# Fitting a helical minibinder to an AraC/XylS-type domain

A surface that mixes oily and charged side chains poses a chemical problem: a binder must cover the hydrophobic patches without stranding the polar groups beside them. The target here is such a surface, on an HTH araC/xylS-type domain-containing protein from unclassified Acidobacteriota. The binder has 71 residues, arranged as two helices and an acidic tail.

Target sequence: MKITDFIDNHPGKVDCNLDNICKQLGLALSGRQARRVFRRAMRIGFKEYLKKSRLAFAAEQLKKTTTVPIKAIAADAGYERTAEFGRSFKSLFLLSPTEFRAVWRQNKRAA

Starting binder: QDEEAARRFRSRILGHFADSLIIIKEMLARLEARGMSPEEVARLERKALRQYRRTVREFLEDFDDDDDDDE

The predicted pose of the binder on its target:
């Protein structure tokens, strides 16, 4: 699906407004039509897909680096406020971003 | 195509949930080695497992909702 390919390339750079995404991709769909088509095809709503894709992207970045500040990873995942990022990340993945990165790094060294 | 994209997304997110649980178990093992009681470790591990199971259930329930009545 073109919309998922667009999001997955860099979810933090994707406008959360489906009307704008459709215009960028040259799709002749309103945002409402695109939302309905997306849910039918993916079996999950667009907003939940984008939210989880952004947080998953951030988790993958946390695994790759120890030197990039949490604030920078949050911004790159599309979060304006680091505190909101931290709460959302912990709500989904059960750990703060700092805890996730610190222990992931230790596990890779110990393993 | 679209079914495959949905399946890949589910696998990606579920994989991160599993990684988070593994990380929590390692944190608890290290806390036990540093003196946390086995009873407290067991309690926290049970709590983490309940939270993990709830997160997985809620995520999969999102995909079972095919209500499109917001037209």
């Amino acid at each position: 699906m073109k919309i998922t390919d667009f999001i997955d390339n860099h979810p933090g750079k994707v406008d959360c407004n489906l009307d704008n995404i459709c215009k960028q991709l040259g799709l002749a769909l309103s945002g409402r039509q695109a939302r309905r088509v997306f849910r039918r095809a993916m079996r999950i709503g667009f907003k939940e897909y984008l939210k989880k894709s952004r947080l998953a992207f951030a988790a993958e970045q946390l695994k790759k680096t120890t030197t990039v500040p949490i604030k920078a990873i949050a911004a790159d995942a599309g979060y304006e406020r680091t505190a909101e990022f931290g709460r959302s990340f912990k709500s989904l993945f059960l750990l703060s971003p700092t805890e996730f990165r610190a222990v992931w790094r230790q596990n890779k060294r110990a393993a | 195509q679209d079914e495959e994209a949905a399946r890949r997304f589910r696998s990606r997110i579920l994989g991160h949930f599993a990684d988070s649980l593994i990380i929590i178990k390692e944190m608890l093992a290290r806390l036990e080695a540093r003196g946390m009681s086995p009873e407290e470790v067991a309690r926290l591990e049970r709590k983490a497992l309940r939270q993990y199971r709830r997160t997985v259930r809620e995520f999969l329930e999102d995909f079972d909702d095919d209500d499109d009545d917001d037209e």

All structures and binding changes described here are computational predictions, and none has been checked by measurement. Each step mutates the reference, meaning the best design so far, and is compared with it.

## Helix 1 and its neighbours

Step 1. What does I23L+M27R do in helix 1?

Prediction: Predicted binding is improved. Leucine 23 covers the same target patch as isoleucine did: L95, F100, V103 and W104. Arginine 27 gives up methionine's contact with target L95, but keeps V103 and forms a salt bridge with E99. Arginine plausibly suits this border by offering both a hydrocarbon stem and a charged tip, though neither mutation is tested alone. Both enter the reference.

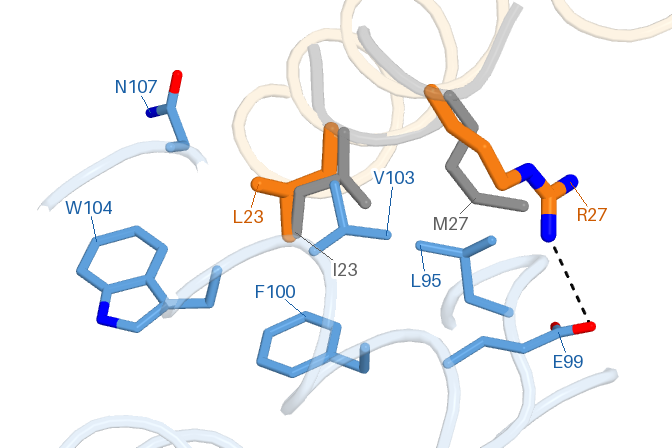
I23L+M27R near target L95, E99, F100, V103 and W104, with old side chains gray, new ones orange and target residues blue. Here and below, any dashes link polar atoms that lie close in one sampled model; the text follows the consensus of the predictions, so the two can differ.

Step 2. Does D69E, in the tail, matter?

Prediction: It is predicted to be neutral. The charge is conserved and neither side chain holds a lasting contact with the target. The reference keeps D69.

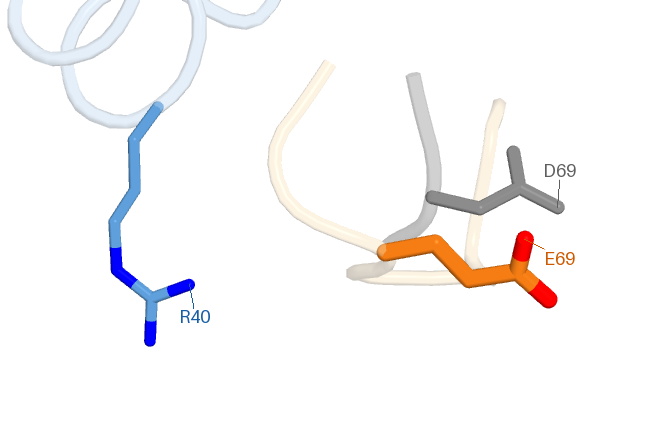
D69E with target R40.

Step 3. How does D2L+F17Y+L23G fare along helix 1?

Prediction: Predicted affinity decreases sharply. Glycine 23 only grazes target V103 and N107, abandoning the patch that leucine covered. Leucine 2 adds target M1 to its contact with A41, and tyrosine 17 still meets target L92 and F93. Lost packing and glycine's poor helix propensity are likely causes, but the other mutations may contribute. The set is dropped.

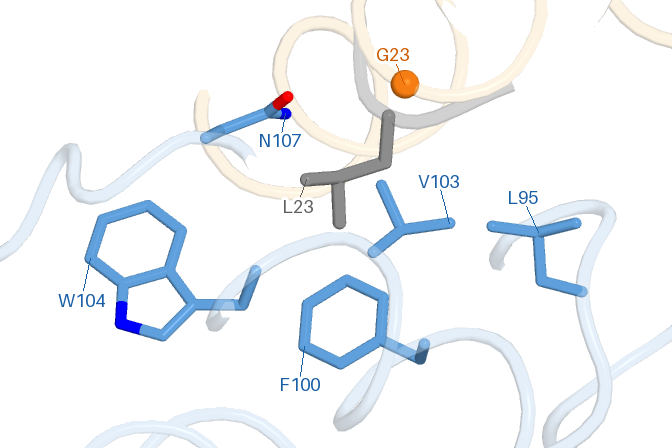
L23G with target L95, F100, V103, W104 and N107.

Step 4. What follows from F9W+F59Y, one mutation in each helix?

Prediction: The predicted effect is strongly negative, and the binder can no longer be placed reliably. In the reference, binder F9 lies against target I44, Y49 and K52, while binder F59 also rests on K52. Tryptophan may be too bulky, or tyrosine's hydroxyl poorly accommodated. Neither is retained.

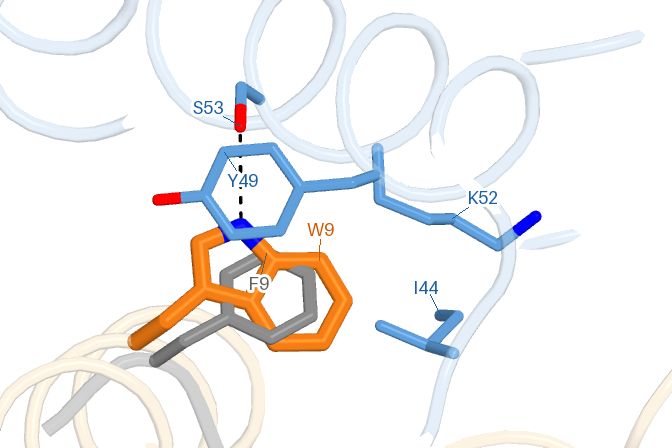
F9W with target I44, Y49, K52 and S53.

Step 5. What happens with S20A, midway along helix 1?

Prediction: Predicted binding is reduced. Alanine still touches target F93 but lacks the hydroxyl through which serine hydrogen-bonds to that residue's backbone. A backbone group in hydrophobic surroundings has few alternative partners, which probably explains the cost. Serine stays.

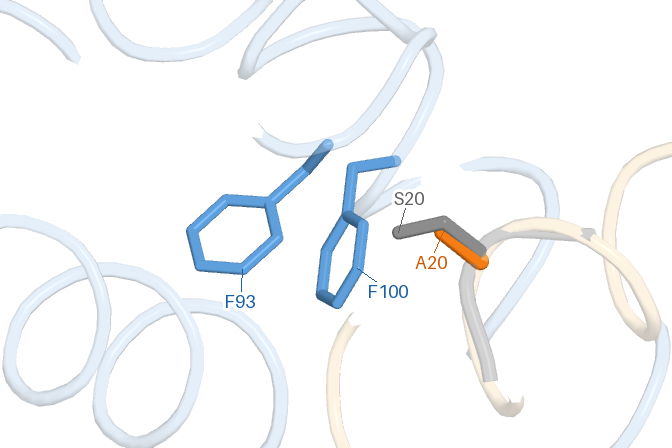
S20A with target F93 and F100.

Step 6. And A5M+F17Y+E71M, spanning helix 1 and the tail?

Prediction: This set is predicted to diminish binding greatly. Methionine 5 touches target M42 as alanine did, and position 71 stays free. Tyrosine 17 keeps target L92 but loses F93, while binder H16 and D19 lose their links to target E60 and K63, respectively. F17Y also appears in step 3, so its hydroxyl may suit this oily spot poorly, but it is never isolated. The reference stands.

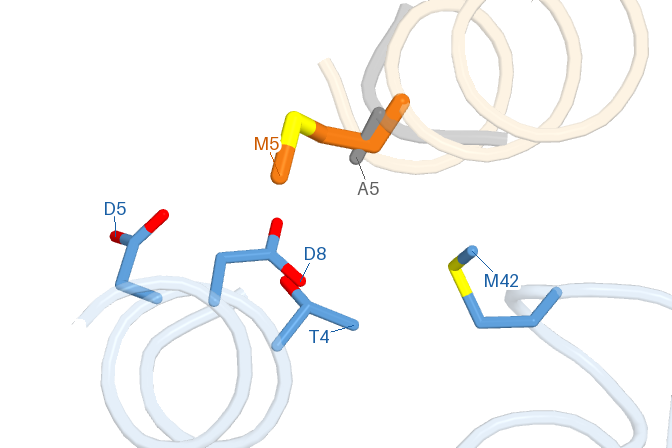
A5M with target T4, D5, D8 and M42.

## The end of helix 2 and the tail

Step 7. What does D62R+D64P do where helix 2 ends?

Prediction: Predicted affinity falls steeply, with no dependable model of the complex. Binder D62 sits on target I44, near the like charge of E48, and binder D64 has no lasting contact. Arginine could pair with E48 but might be repelled by target K52, and proline could distort the helix end. The causes cannot be separated, and both mutations are discarded.

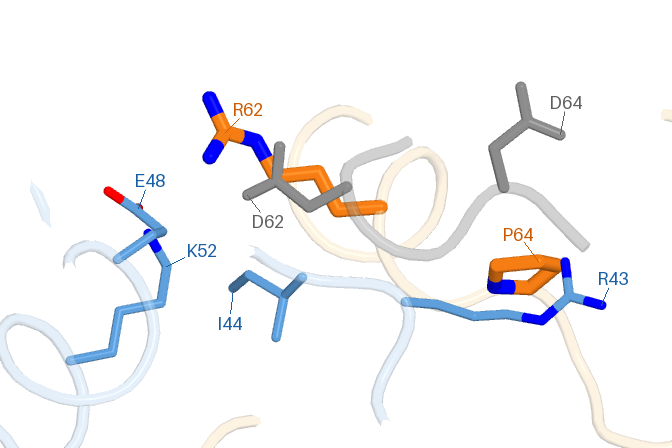
D62R+D64P with target R43, I44, E48 and K52.

Step 8. How does T55N+F59Q, in helix 2, compare?

Prediction: Predicted binding is essentially unchanged. Where threonine made only glancing contact, asparagine 55 hydrogen-bonds to the backbone of target S91 and L92. Glutamine 59 replaces ring packing on target K52 with a hydrogen bond. Packing is lost elsewhere, including binder L23 on target L95, so gains and losses may cancel. The pair is not adopted.

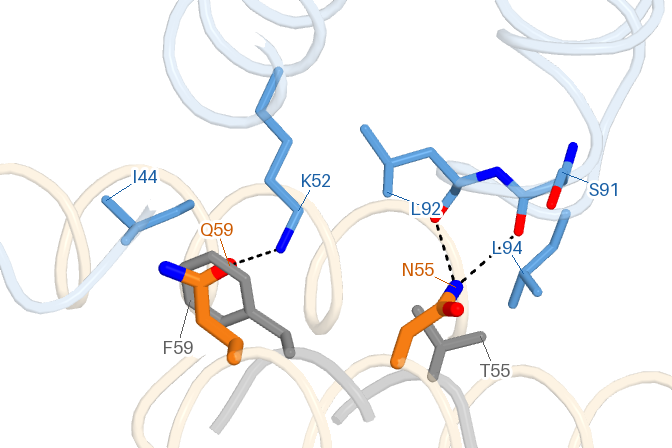
T55N+F59Q with target I44, K52, S91, L92 and L94.

Step 9. What about D65G, at the start of the tail?

Prediction: The mutation is predicted to be neutral. Aspartate merely brushes target R43, whereas glycine's backbone hydrogen-bonds to target R39, and binder D64 pairs with R43. Such contacts from a flexible tail may be worth little. The reference keeps D65.

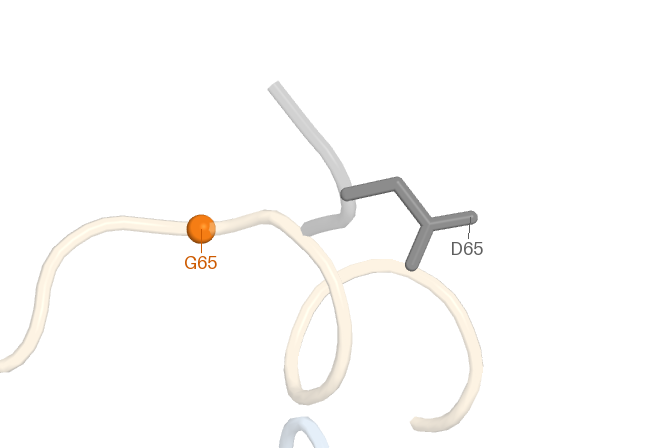
D65G, with the old binder laid onto the new pose and no target residue near enough to draw.

Step 10. What is the effect of F9I+D66W, in helix 1 and the tail?

Prediction: It is predicted to be highly deleterious, leaving the binder's position uncertain. Binder D66 scarcely meets target R43, whereas binder F9 spans target I44, Y49 and K52. Branched isoleucine may fail to fill the space of a flat ring, although the tryptophan could also be responsible. Neither is kept.

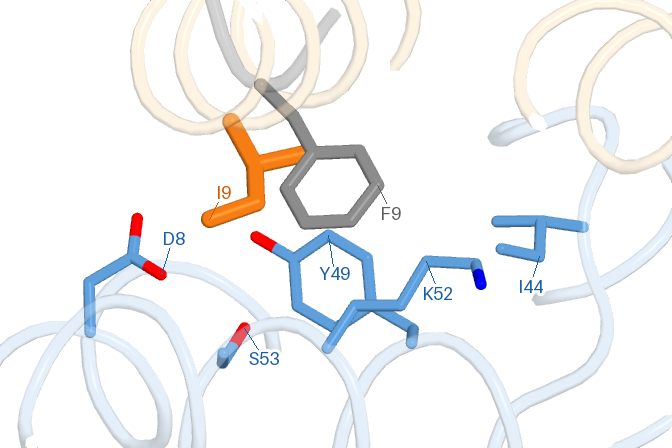
F9I with target D8, I44, Y49, K52 and S53.

Step 11. What does D62L do on its own?

Prediction: Predicted affinity increases. Leucine keeps the contact with target I44 and packs against E48, where aspartate placed a like charge. Relieving that repulsion and covering I44 with hydrocarbon probably both help. Binder D64 also gains a salt bridge with target R39 and a backbone hydrogen bond with R43. L62 joins the reference.

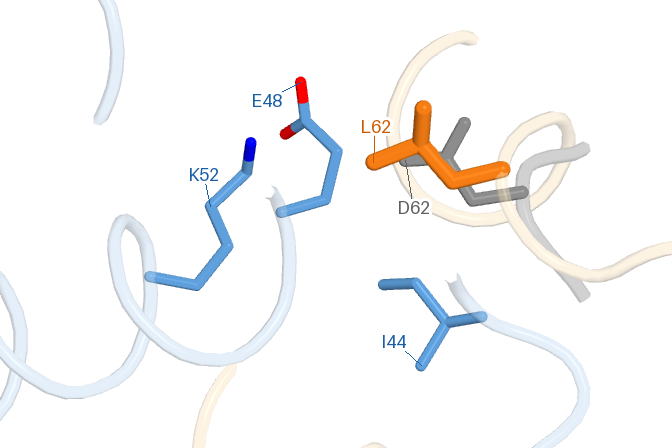
D62L with target I44, E48 and K52.

Step 12. How does T55M+L62Q fare in helix 2?

Prediction: The predicted effect is negative. Glutamine 62 still meets target I44 and E48, but brings a polar amide to them. Position 55 shifts from target L92 to L94, and binder F17 loses target F93. A hydrophobic preference at 62 would fit this result, though T55M may share the blame. The reference stays as it is.

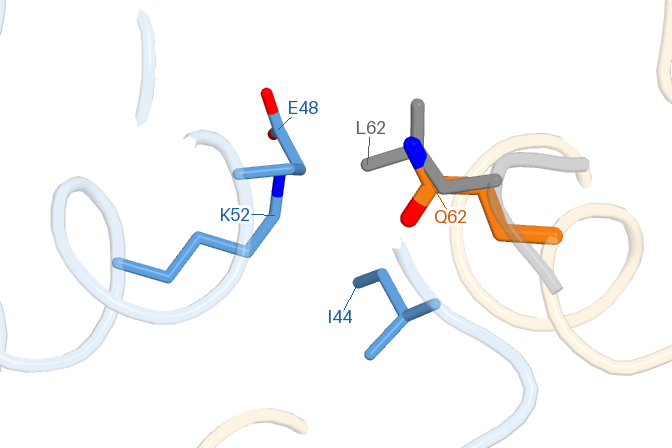
L62Q with target I44, E48 and K52.

## The first half of helix 1 and the binder's outer positions

Step 13. What happens with H16N?

Prediction: Predicted binding is reduced. Histidine packs against target A56, E60 and F93 and hydrogen-bonds to E60. Asparagine retains only F93, and binder R12 loses its salt bridge with E60 while gaining one with target D8. The site seems to need the ring's reach as well as its polarity. Histidine remains.

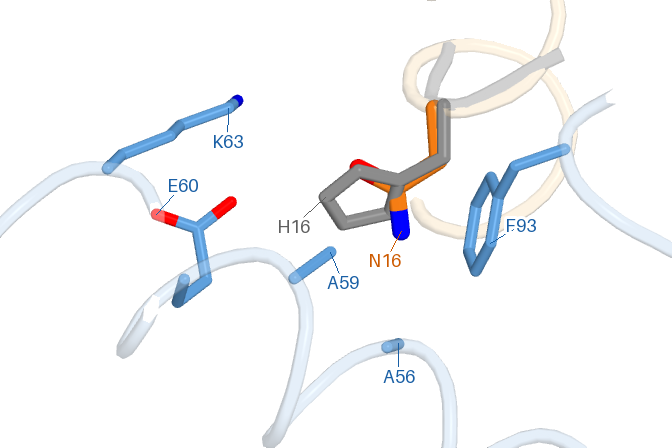
H16N with target A56, A59, E60, K63 and F93.

Step 14. What does A5R+E45V do, with a mutation in each helix?

Prediction: Predicted binding is about the same. Arginine 5 keeps alanine's contact with target M42 and adds a salt bridge with target D5, while position 45 stays out of the interface. Water may compete for so peripheral an ion pair. Neither mutation is carried forward.

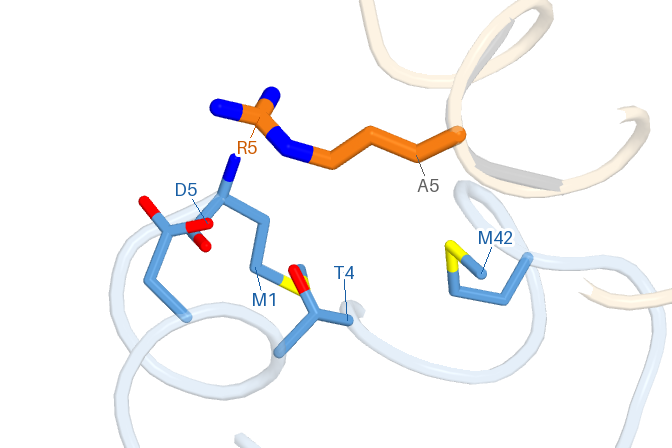
A5R with target M1, T4, D5 and M42.

Step 15. How does A6H+F17L+D69E compare?

Prediction: The set is predicted to boost binding. Histidine 6 keeps alanine's contact with target M42, hydrogen-bonds to its backbone and reaches R43. Position 17 stays hydrophobic, with leucine on target F93 and L94. Binder R8 and R12 gain salt bridges with target D5 and D8, respectively, while binder D64 loses its links to target R39 and R43. Position 69 remains free and D69E was neutral in step 2, so the benefit probably comes from A6H, F17L or both. All three enter the reference.

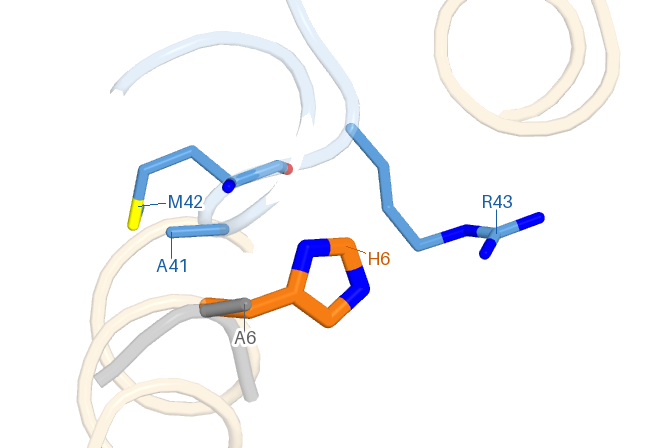
A6H with target A41, M42 and R43.

Step 16. Does I13V make a difference?

Prediction: Predicted affinity is effectively unchanged. The shorter valine keeps target L92 but loses K52, suggesting that this contact with the lysine contributes little. The reference retains isoleucine.

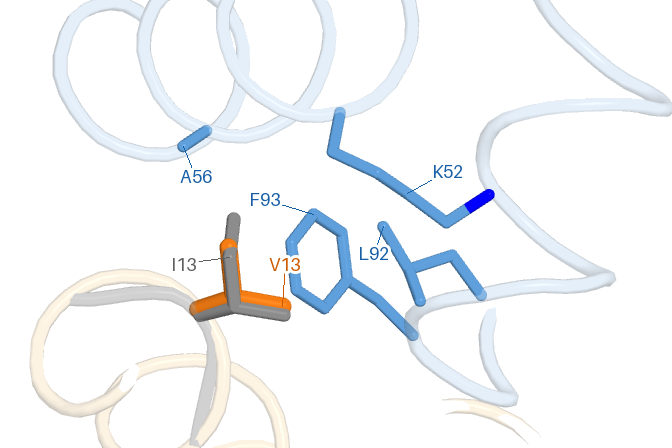
I13V with target K52, A56, L92 and F93.

Step 17. What follows from A5R+F9M+T55V?

Prediction: Predicted binding is greatly reduced. Methionine 9 touches target Y49 and S53 but loses I44 and K52. Arginine 5 pairs with target D5 and leaves M42, while valine 55 rests on target L92 as threonine did. Binder H16 also loses its hydrogen bond to target E60. Removing the ring at 9 is a plausible cause, and the set is dropped.

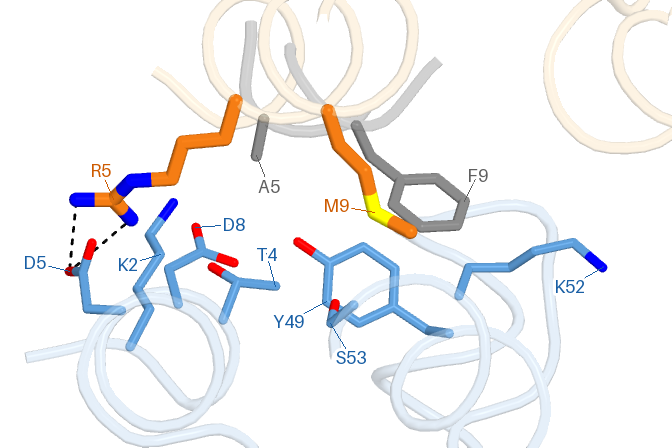
A5R+F9M with target K2, T4, D5, D8, Y49, K52 and S53.

Step 18. What about A5R+F9M, with T55 left in place?

Prediction: The pair is predicted to be strongly deleterious, and no trustworthy binding arrangement emerges. The loss therefore does not require T55V. Since A5R was tolerated in step 14, albeit on an earlier reference, suspicion falls on F9M, whose flexible chain may replace the ring poorly between target I44, Y49 and K52. The reference stands.

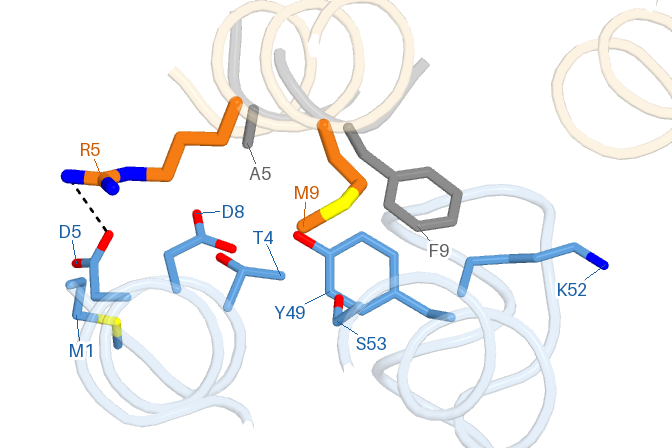
A5R+F9M with target M1, T4, D5, D8, Y49, K52 and S53.

Step 19. What does E69D do in the tail?

Prediction: Predicted binding is unchanged. Neither acid engages the target steadily, which supports the view that D69E was a bystander in step 15. The reference keeps E69.

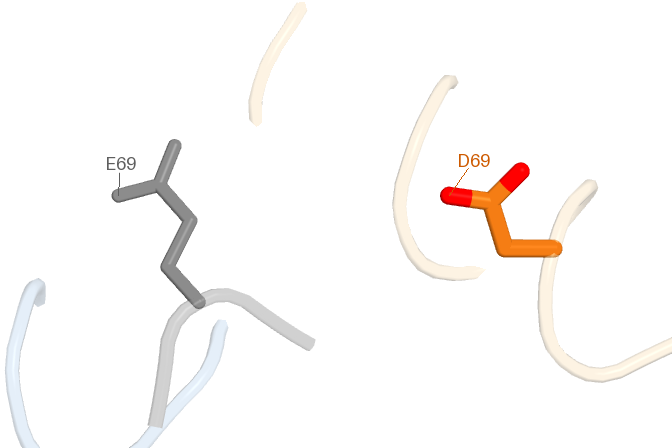
E69D, with the old binder laid onto the new pose and no target residue near enough to draw.

## What this target wants from a binder

The best design is the reference from step 15, carrying A6H+F17L+I23L+M27R+D62L+D69E. Its interface is modelled with confidence, and its predicted binding is far better than that of the starting binder.

Final binder: QDEEAHRRFRSRILGHLADSLILIKERLARLEARGMSPEEVARLERKALRQYRRTVREFLELFDDDDDEDE

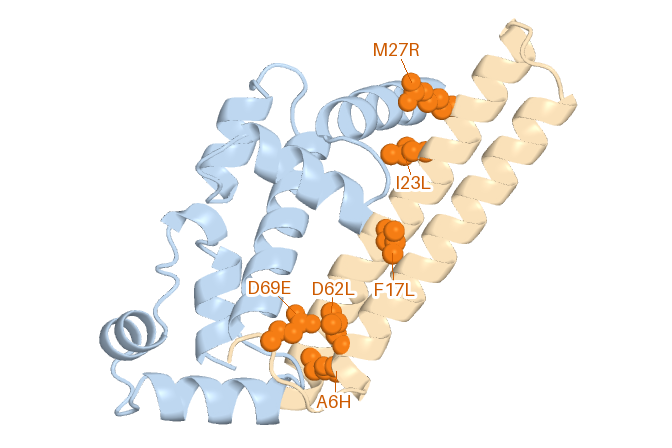
The final complex, with the target pale blue, the binder pale orange and side chains that differ from the start as orange spheres.

The predictions favor hydrophobic side chains at several binder positions: phenylalanine at 9 against target I44, Y49 and K52; leucine at 23 on target L95, F100, V103 and W104; and leucine at 62 beside target I44 and E48. Every design that replaces F9 fares much worse, although each carries other mutations too.

Between these anchors, they favor well-placed polar groups, with binder H16 reaching target E60 and binder S20 bonding to the backbone of target F93. Binder H6 at target M42, L17 at target F93 and L94, and R27 at target E99 belong to favorable combinations, but their separate contributions are unresolved.

The predictions argue against an acid at binder position 62, alanine at 20 and asparagine at 16. With less certainty, they disfavor glycine at 23, tyrosine at 17 and the D62R+D64P pair. Conservative swaps at 13 and 69 appear harmless, and extra polar contacts at the rim or in the tail do not reliably improve predicted binding.